The starting design was a 69-residue helical minibinder set against the addiction module toxin RelE from Bacteroidales. Its second and third helices, and the loop between them, lay across a site made mostly of target loops.

Target sequence: MKATSKKDNDIRELYFSDEFVKFYDMLQDKVKAKFEHTMDVIRTEYVLSTKFVKHLENTDLYEMRVSVSTNEYRTILFAVDDDNIILSKKILLLNGFLKKSTKDYNKQIKIAERILKDFEL

Starting binder sequence: SEIMRRFAERLIERLYEEFGDDPELFEEFKRKAEGLVEQFARSGLTEEELDVLGDAIIDSFRKFRRRRQ

Backbone model:
Amino acid sequence: MKATSKKDNDIRELYFSDEFVKFYDMLQDKVKAKFEHTMDVIRTEYVLSTKFVKHLENTDLYEMRVSVSTNEYRTILFAVDDDNIILSKKILLLNGFLKKSTKDYNKQIKIAERILKDFEL
Amino acid sequence: SEIMRRFAERLIERLYEEFGDDPELFEEFKRKAEGLVEQFARSGLTEEELDVLGDAIIDSFRKFRRRRQ
């Protein structure tokens, strides 16, 4: 898992799993640009509205939310330093995907949990 | 500043209201909250930002207590 570069005004550091990097590298440039904007919001803003980040109920995970046209992209996040992501300095991006259905989404949460366990081990 | 003083006072009130029935836990959470308030005081935050951070602190402490159960 690799840290991204930190600017002077960043309040959070983002770390990418190998699975997220593979997903990210296949995105079209206009989608990448929107991901970069949303990641910059996460790096720099004390307030993270549910437009950008939402807690996943009954889990210790969060989702980053990126919308491009009619496509809804998600990335599962883990807050390293605090159970509440607002207070965490380090955030892991575990897996990214295009949201298609609730069944597919639940599979992605399980994938994220596996990625997190492998990292912690 | 006056905004930070009011924020700190309200935060400690909220901690007592929610966690005051466990004095050792309340004192630990109070110490942690006071440290966070000092950090926030250096950042020039608006009242709206402080409201969100205060809610996040309470949520974090609720989750911490729940894990110990």

Every structure and outcome here was predicted by computation, and none was measured.

At one end of the interface, binder S43 hydrogen-bonded to target Y46, binder L45 and L53 rested against that tyrosine, and binder E49 and V52 met target V47. In the middle, binder A56 and I57 covered a helical patch formed by target I86 and L87. At the other end, binder D59, S60, K63 and R67 faced the polar target loop of D82, D83 and N84. Each trial altered the baseline, meaning the best design so far.

Trial 1 made the change D59R, replacing an aspartate that hydrogen-bonded to target N84. The variant ranked worse. It could not be placed on the target with confidence, perhaps because a long, positive side chain fitted poorly where a short, acidic one had been.

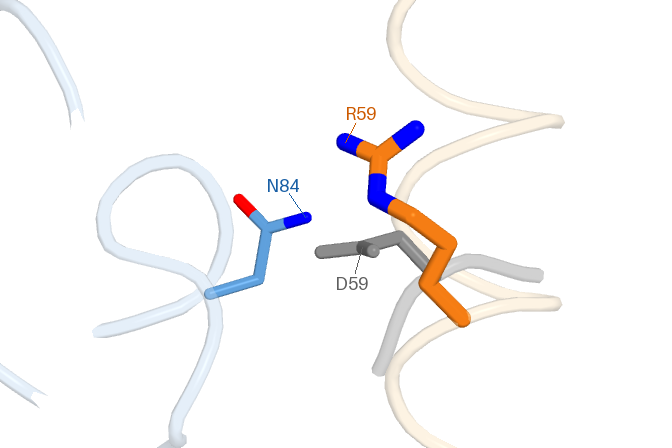
D59R beside target N84, with the old side chain in gray, the new one in orange and target residues in blue. The close-ups each come from a single predicted structure, whose polar contacts are dashed; only those that persist from model to model count as bonds in the text.

Trial 2, R67L, exchanged an arginine that formed a salt bridge with target D83. The result was a large predicted loss, with no reliable binding arrangement. Leucine cannot pair with a carboxylate, so the missing charge was a likely cause.

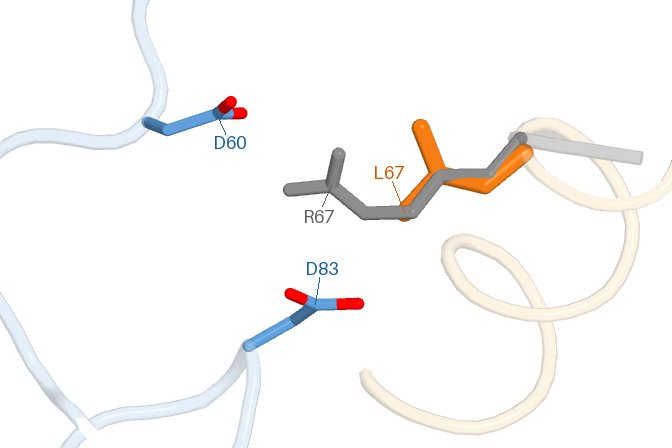
R67L with target D60 and D83.

In trial 3, Q39E altered a helix 2 glutamine that only grazed target K89. This brought a predicted gain and became the baseline. The glutamate formed a salt bridge with K89. Since the two side chains are nearly the same size, the added negative charge probably explained the benefit.

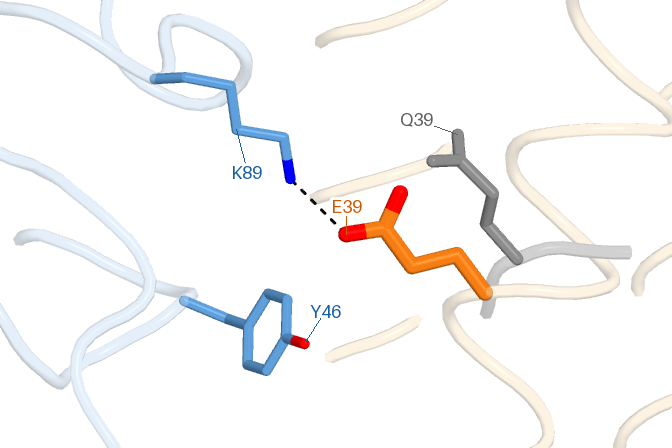
Q39E with target Y46 and K89.

Trial 4 tested K63H, at a lysine lying against target D83. The ranking stayed about level, and the baseline kept its lysine. Histidine preserved the contact with D83 although it is usually neutral, suggesting that a full positive charge was unnecessary here.

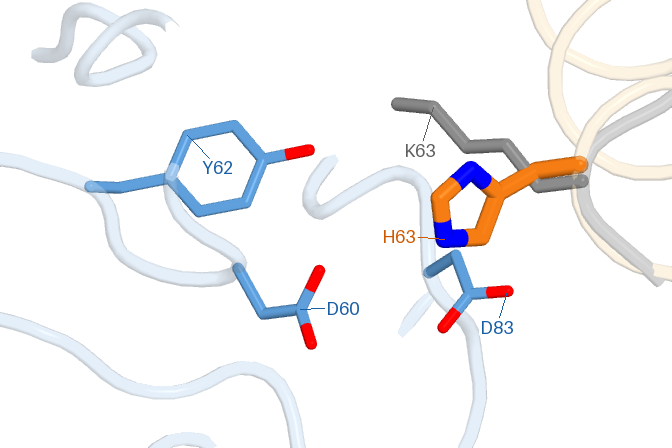
K63H near target D60, Y62 and D83.

Trial 5 returned to the hydrogen-bond partner of target N84 with D59Y. It ranked far worse, and its position on the target was uncertain. Arginine and tyrosine are both larger than aspartate and lack its negative charge, so either property could have mattered.

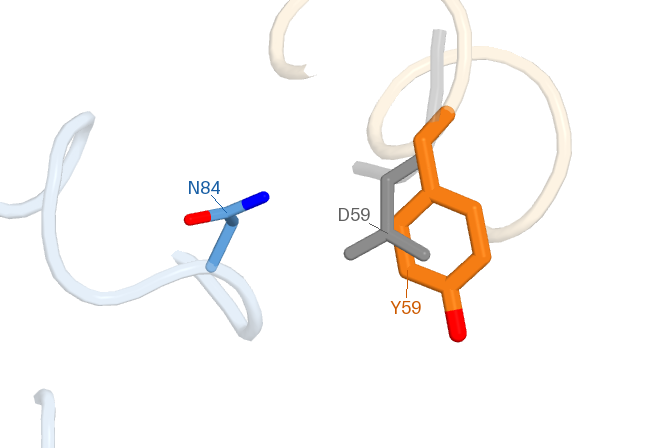
D59Y beside target N84.

Trial 6, L53W, changed a leucine nestled against target Y46. A large predicted loss followed, leaving no dependable model of the complex. Tryptophan is also hydrophobic, but its broad rings may have been too bulky for the space beside the tyrosine.

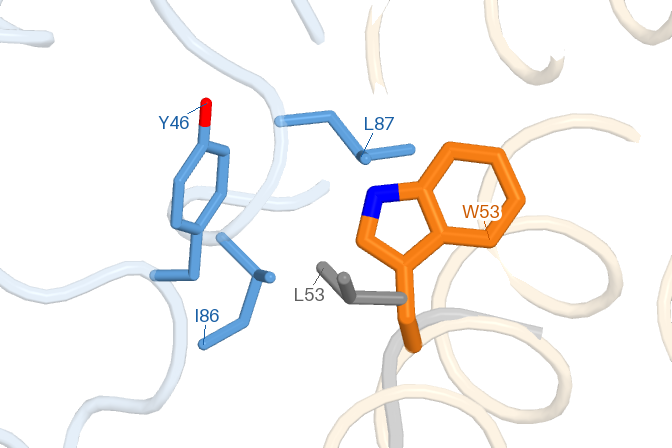
L53W among target Y46, I86 and L87.

Trial 7 introduced K63E at the lysine touching target D83. The design ranked far worse and found no convincing fit. Glutamate would have brought negative charge up to an acidic loop, and repulsion would explain why this position tolerated histidine but not an acid.

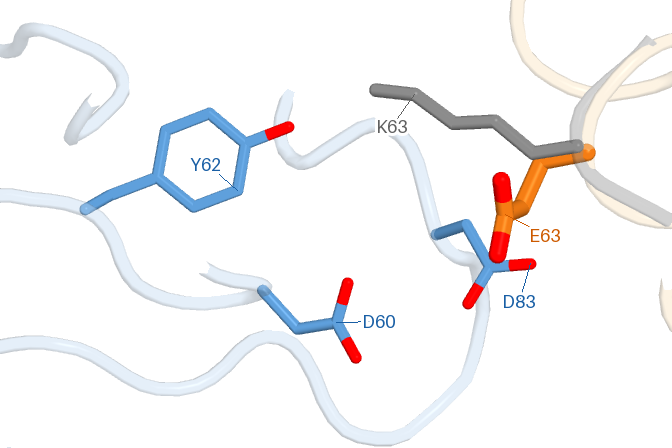
K63E near target D60, Y62 and D83.

In trial 8, A56G replaced an alanine in contact with target I86 and L87. The predicted loss was large, and the binder's placement became unclear. Glycine lacks the methyl group that met this hydrophobic patch and also tends to destabilize helices. Either effect may have contributed.

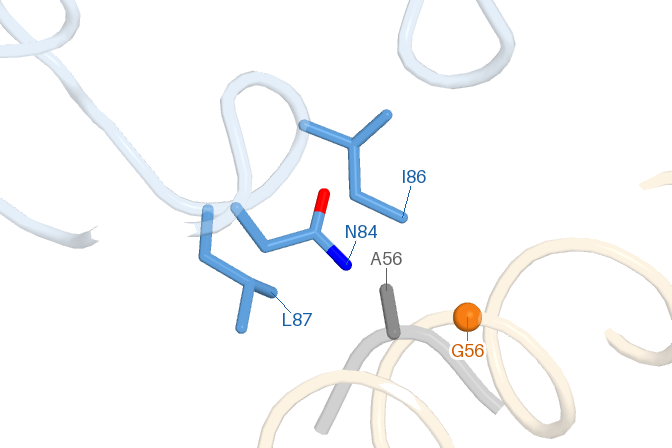
A56G with target N84, I86 and L87.

Trial 9, E39K, reversed the charge of the glutamate paired with target K89. This variant ranked far worse, with no trustworthy bound structure. Glutamate thus stood above glutamine, and lysine fared poorly, as expected if the position responded to the positive charge of K89.

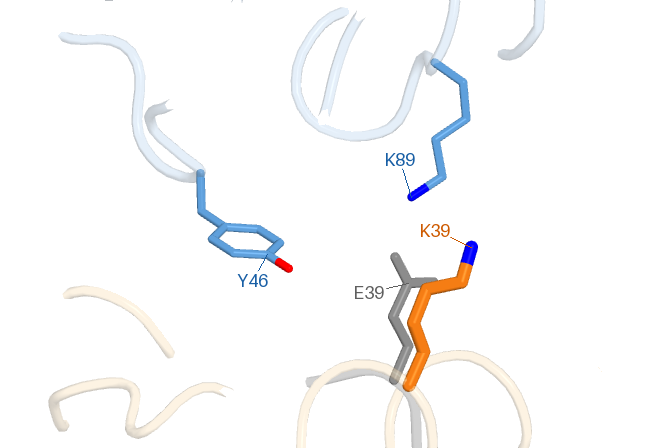
E39K with target Y46 and K89.

Trial 10 made the change F64N, at a phenylalanine that only brushed target D83. The ranking was essentially unchanged, and the change was not kept. Asparagine made no consistent target contact. Elsewhere, binder L53 gained a contact with target I86, while binder D59 lost its hydrogen bond to target N84. That bond alone therefore seemed unlikely to explain the earlier losses at position 59.

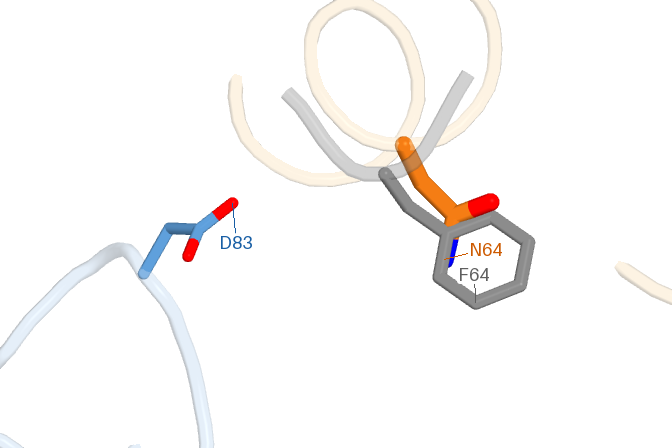
F64N beside target D83.

Trial 11, S60R, replaced a serine that hydrogen-bonded to target D82. It produced a large predicted loss and no well-defined complex. Arginine can pair with aspartate, but only if it has room, and a site within serine's short reach was probably too tight.

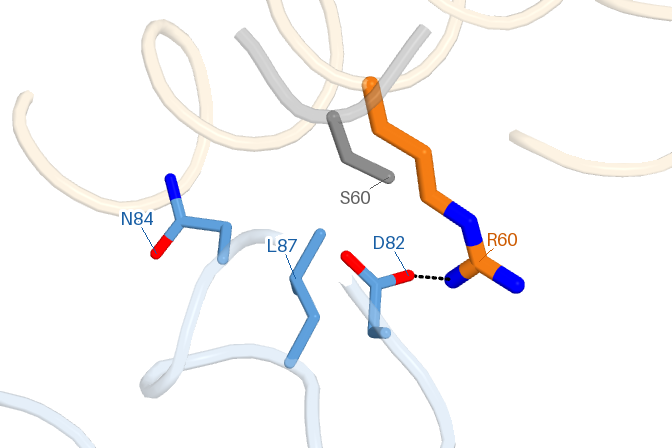
S60R with target D82, N84 and L87.

Trial 12 tested R67V. In the baseline, this arginine formed salt bridges with target D60 and D83 and also leaned against D83. The variant ranked far worse and could not be positioned reliably. Like leucine, valine lacks arginine's reach and charge, a plausible common cause, and it is also less suited to a helix.

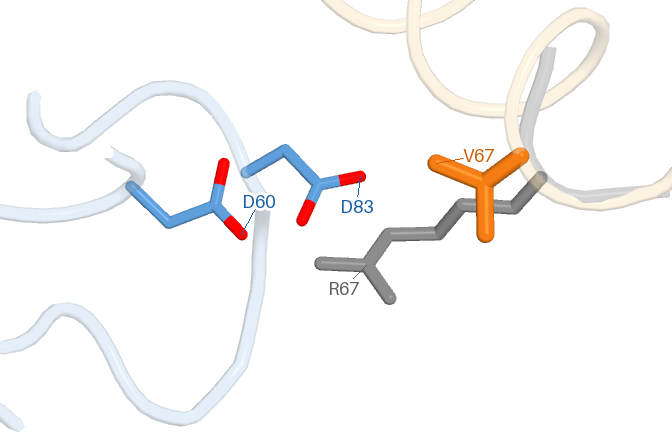
R67V with target D60 and D83.

In trial 13, L36Y changed a helix 2 leucine that had no persistent contact with the target. The design ranked better and became the baseline, now carrying Y36 and E39. The tyrosine lay against target L87, and binder L53 picked up a contact with target I86. The longer side chain probably helped by covering more of the hydrophobic patch.

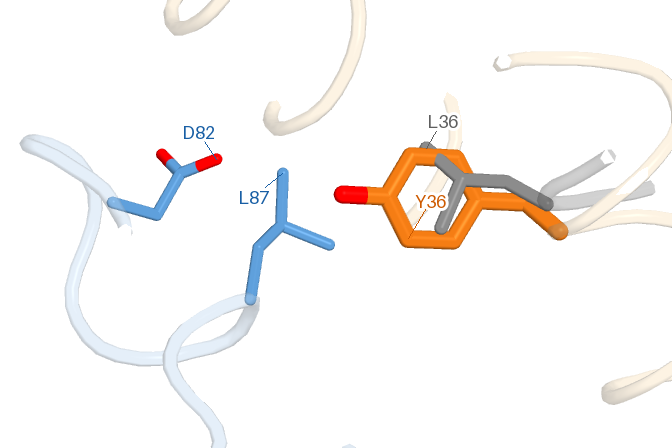
L36Y near target D82 and L87.

Trial 14, V52E, altered a valine resting on target V47. The outcome was a large predicted loss. Glutamate still touched V47, while binder R67 gained close contact with target D83 and binder L53 lost its contact with target I86. Holding a charged group against a nonpolar surface may have been costly, although the contacts alone did not explain the size of the loss.

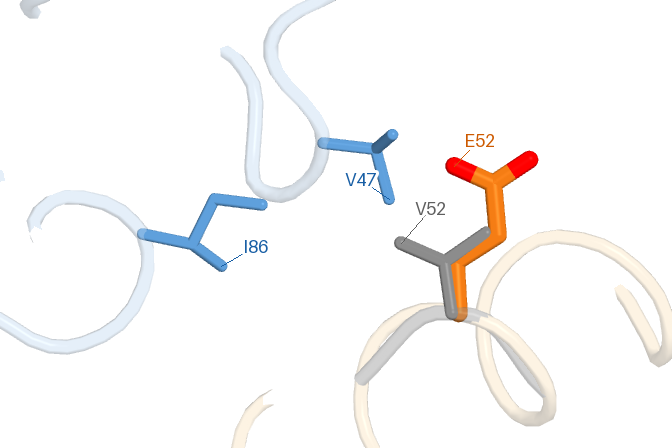
V52E with target V47 and I86.

Trial 15 revisited the serine bonded to target D82 with S60H. It ranked far worse, and no clear binding mode emerged. Histidine and arginine differ in shape and usual charge but both exceed serine in size, which supported the idea of a cramped site.

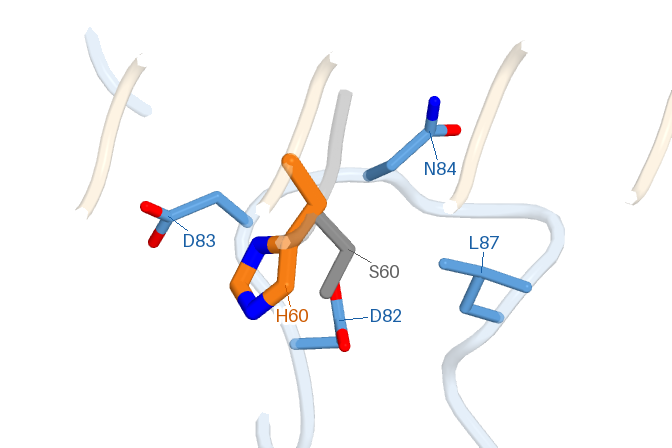
S60H among target D82, D83, N84 and L87.

Trial 16, E49K, swapped a glutamate that lay against target V47. A predicted gain made this the new baseline. Lysine kept the contact with V47, and binder L53 lost its contact with target I86, so the contacts offered no explanation. A more favorable charge near target E45 was one possibility, though no salt bridge appeared.

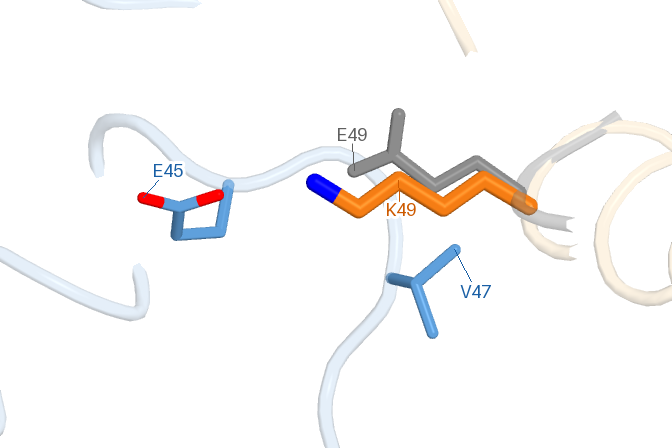
E49K with target E45 and V47.

The best design overall combined L36Y, Q39E and E49K. It ranked far better than the start, and its interface was predicted with confidence.

Final binder sequence: SEIMRRFAERLIERLYEEFGDDPELFEEFKRKAEGYVEEFARSGLTEEKLDVLGDAIIDSFRKFRRRRQ

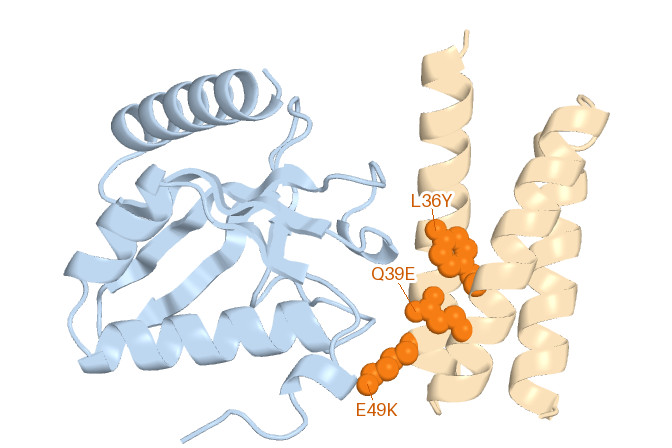
The whole final complex, with the target in pale blue, the binder in pale orange and the side chains that differ from the start as orange spheres.

Against this target, the predictions favored a closely fitted hydrophobic center. Binder F40, L45 and L53 surrounded target Y46, with binder E39 and S43 adding hydrogen bonds to it. Binder V52 and K49 met target V47, and lysine was preferred to glutamate at 49. Binder Y36, A56 and I57 covered target L87, with A56 also reaching target I86.

Around that center, the predictions favored complementary charges and short polar side chains: a glutamate at binder 39 for target K89, an arginine at binder 67 for target D60 and D83, an aspartate at binder 59 beside target N84, and a serine at binder 60 for target D82. Lysine or histidine served at binder 63. The binder choices to avoid, by the same predictions, were bulkier residues at 53, 59 and 60, glycine at 56, acids at 52 and 63, a positive charge at 39, and aliphatic residues at 67.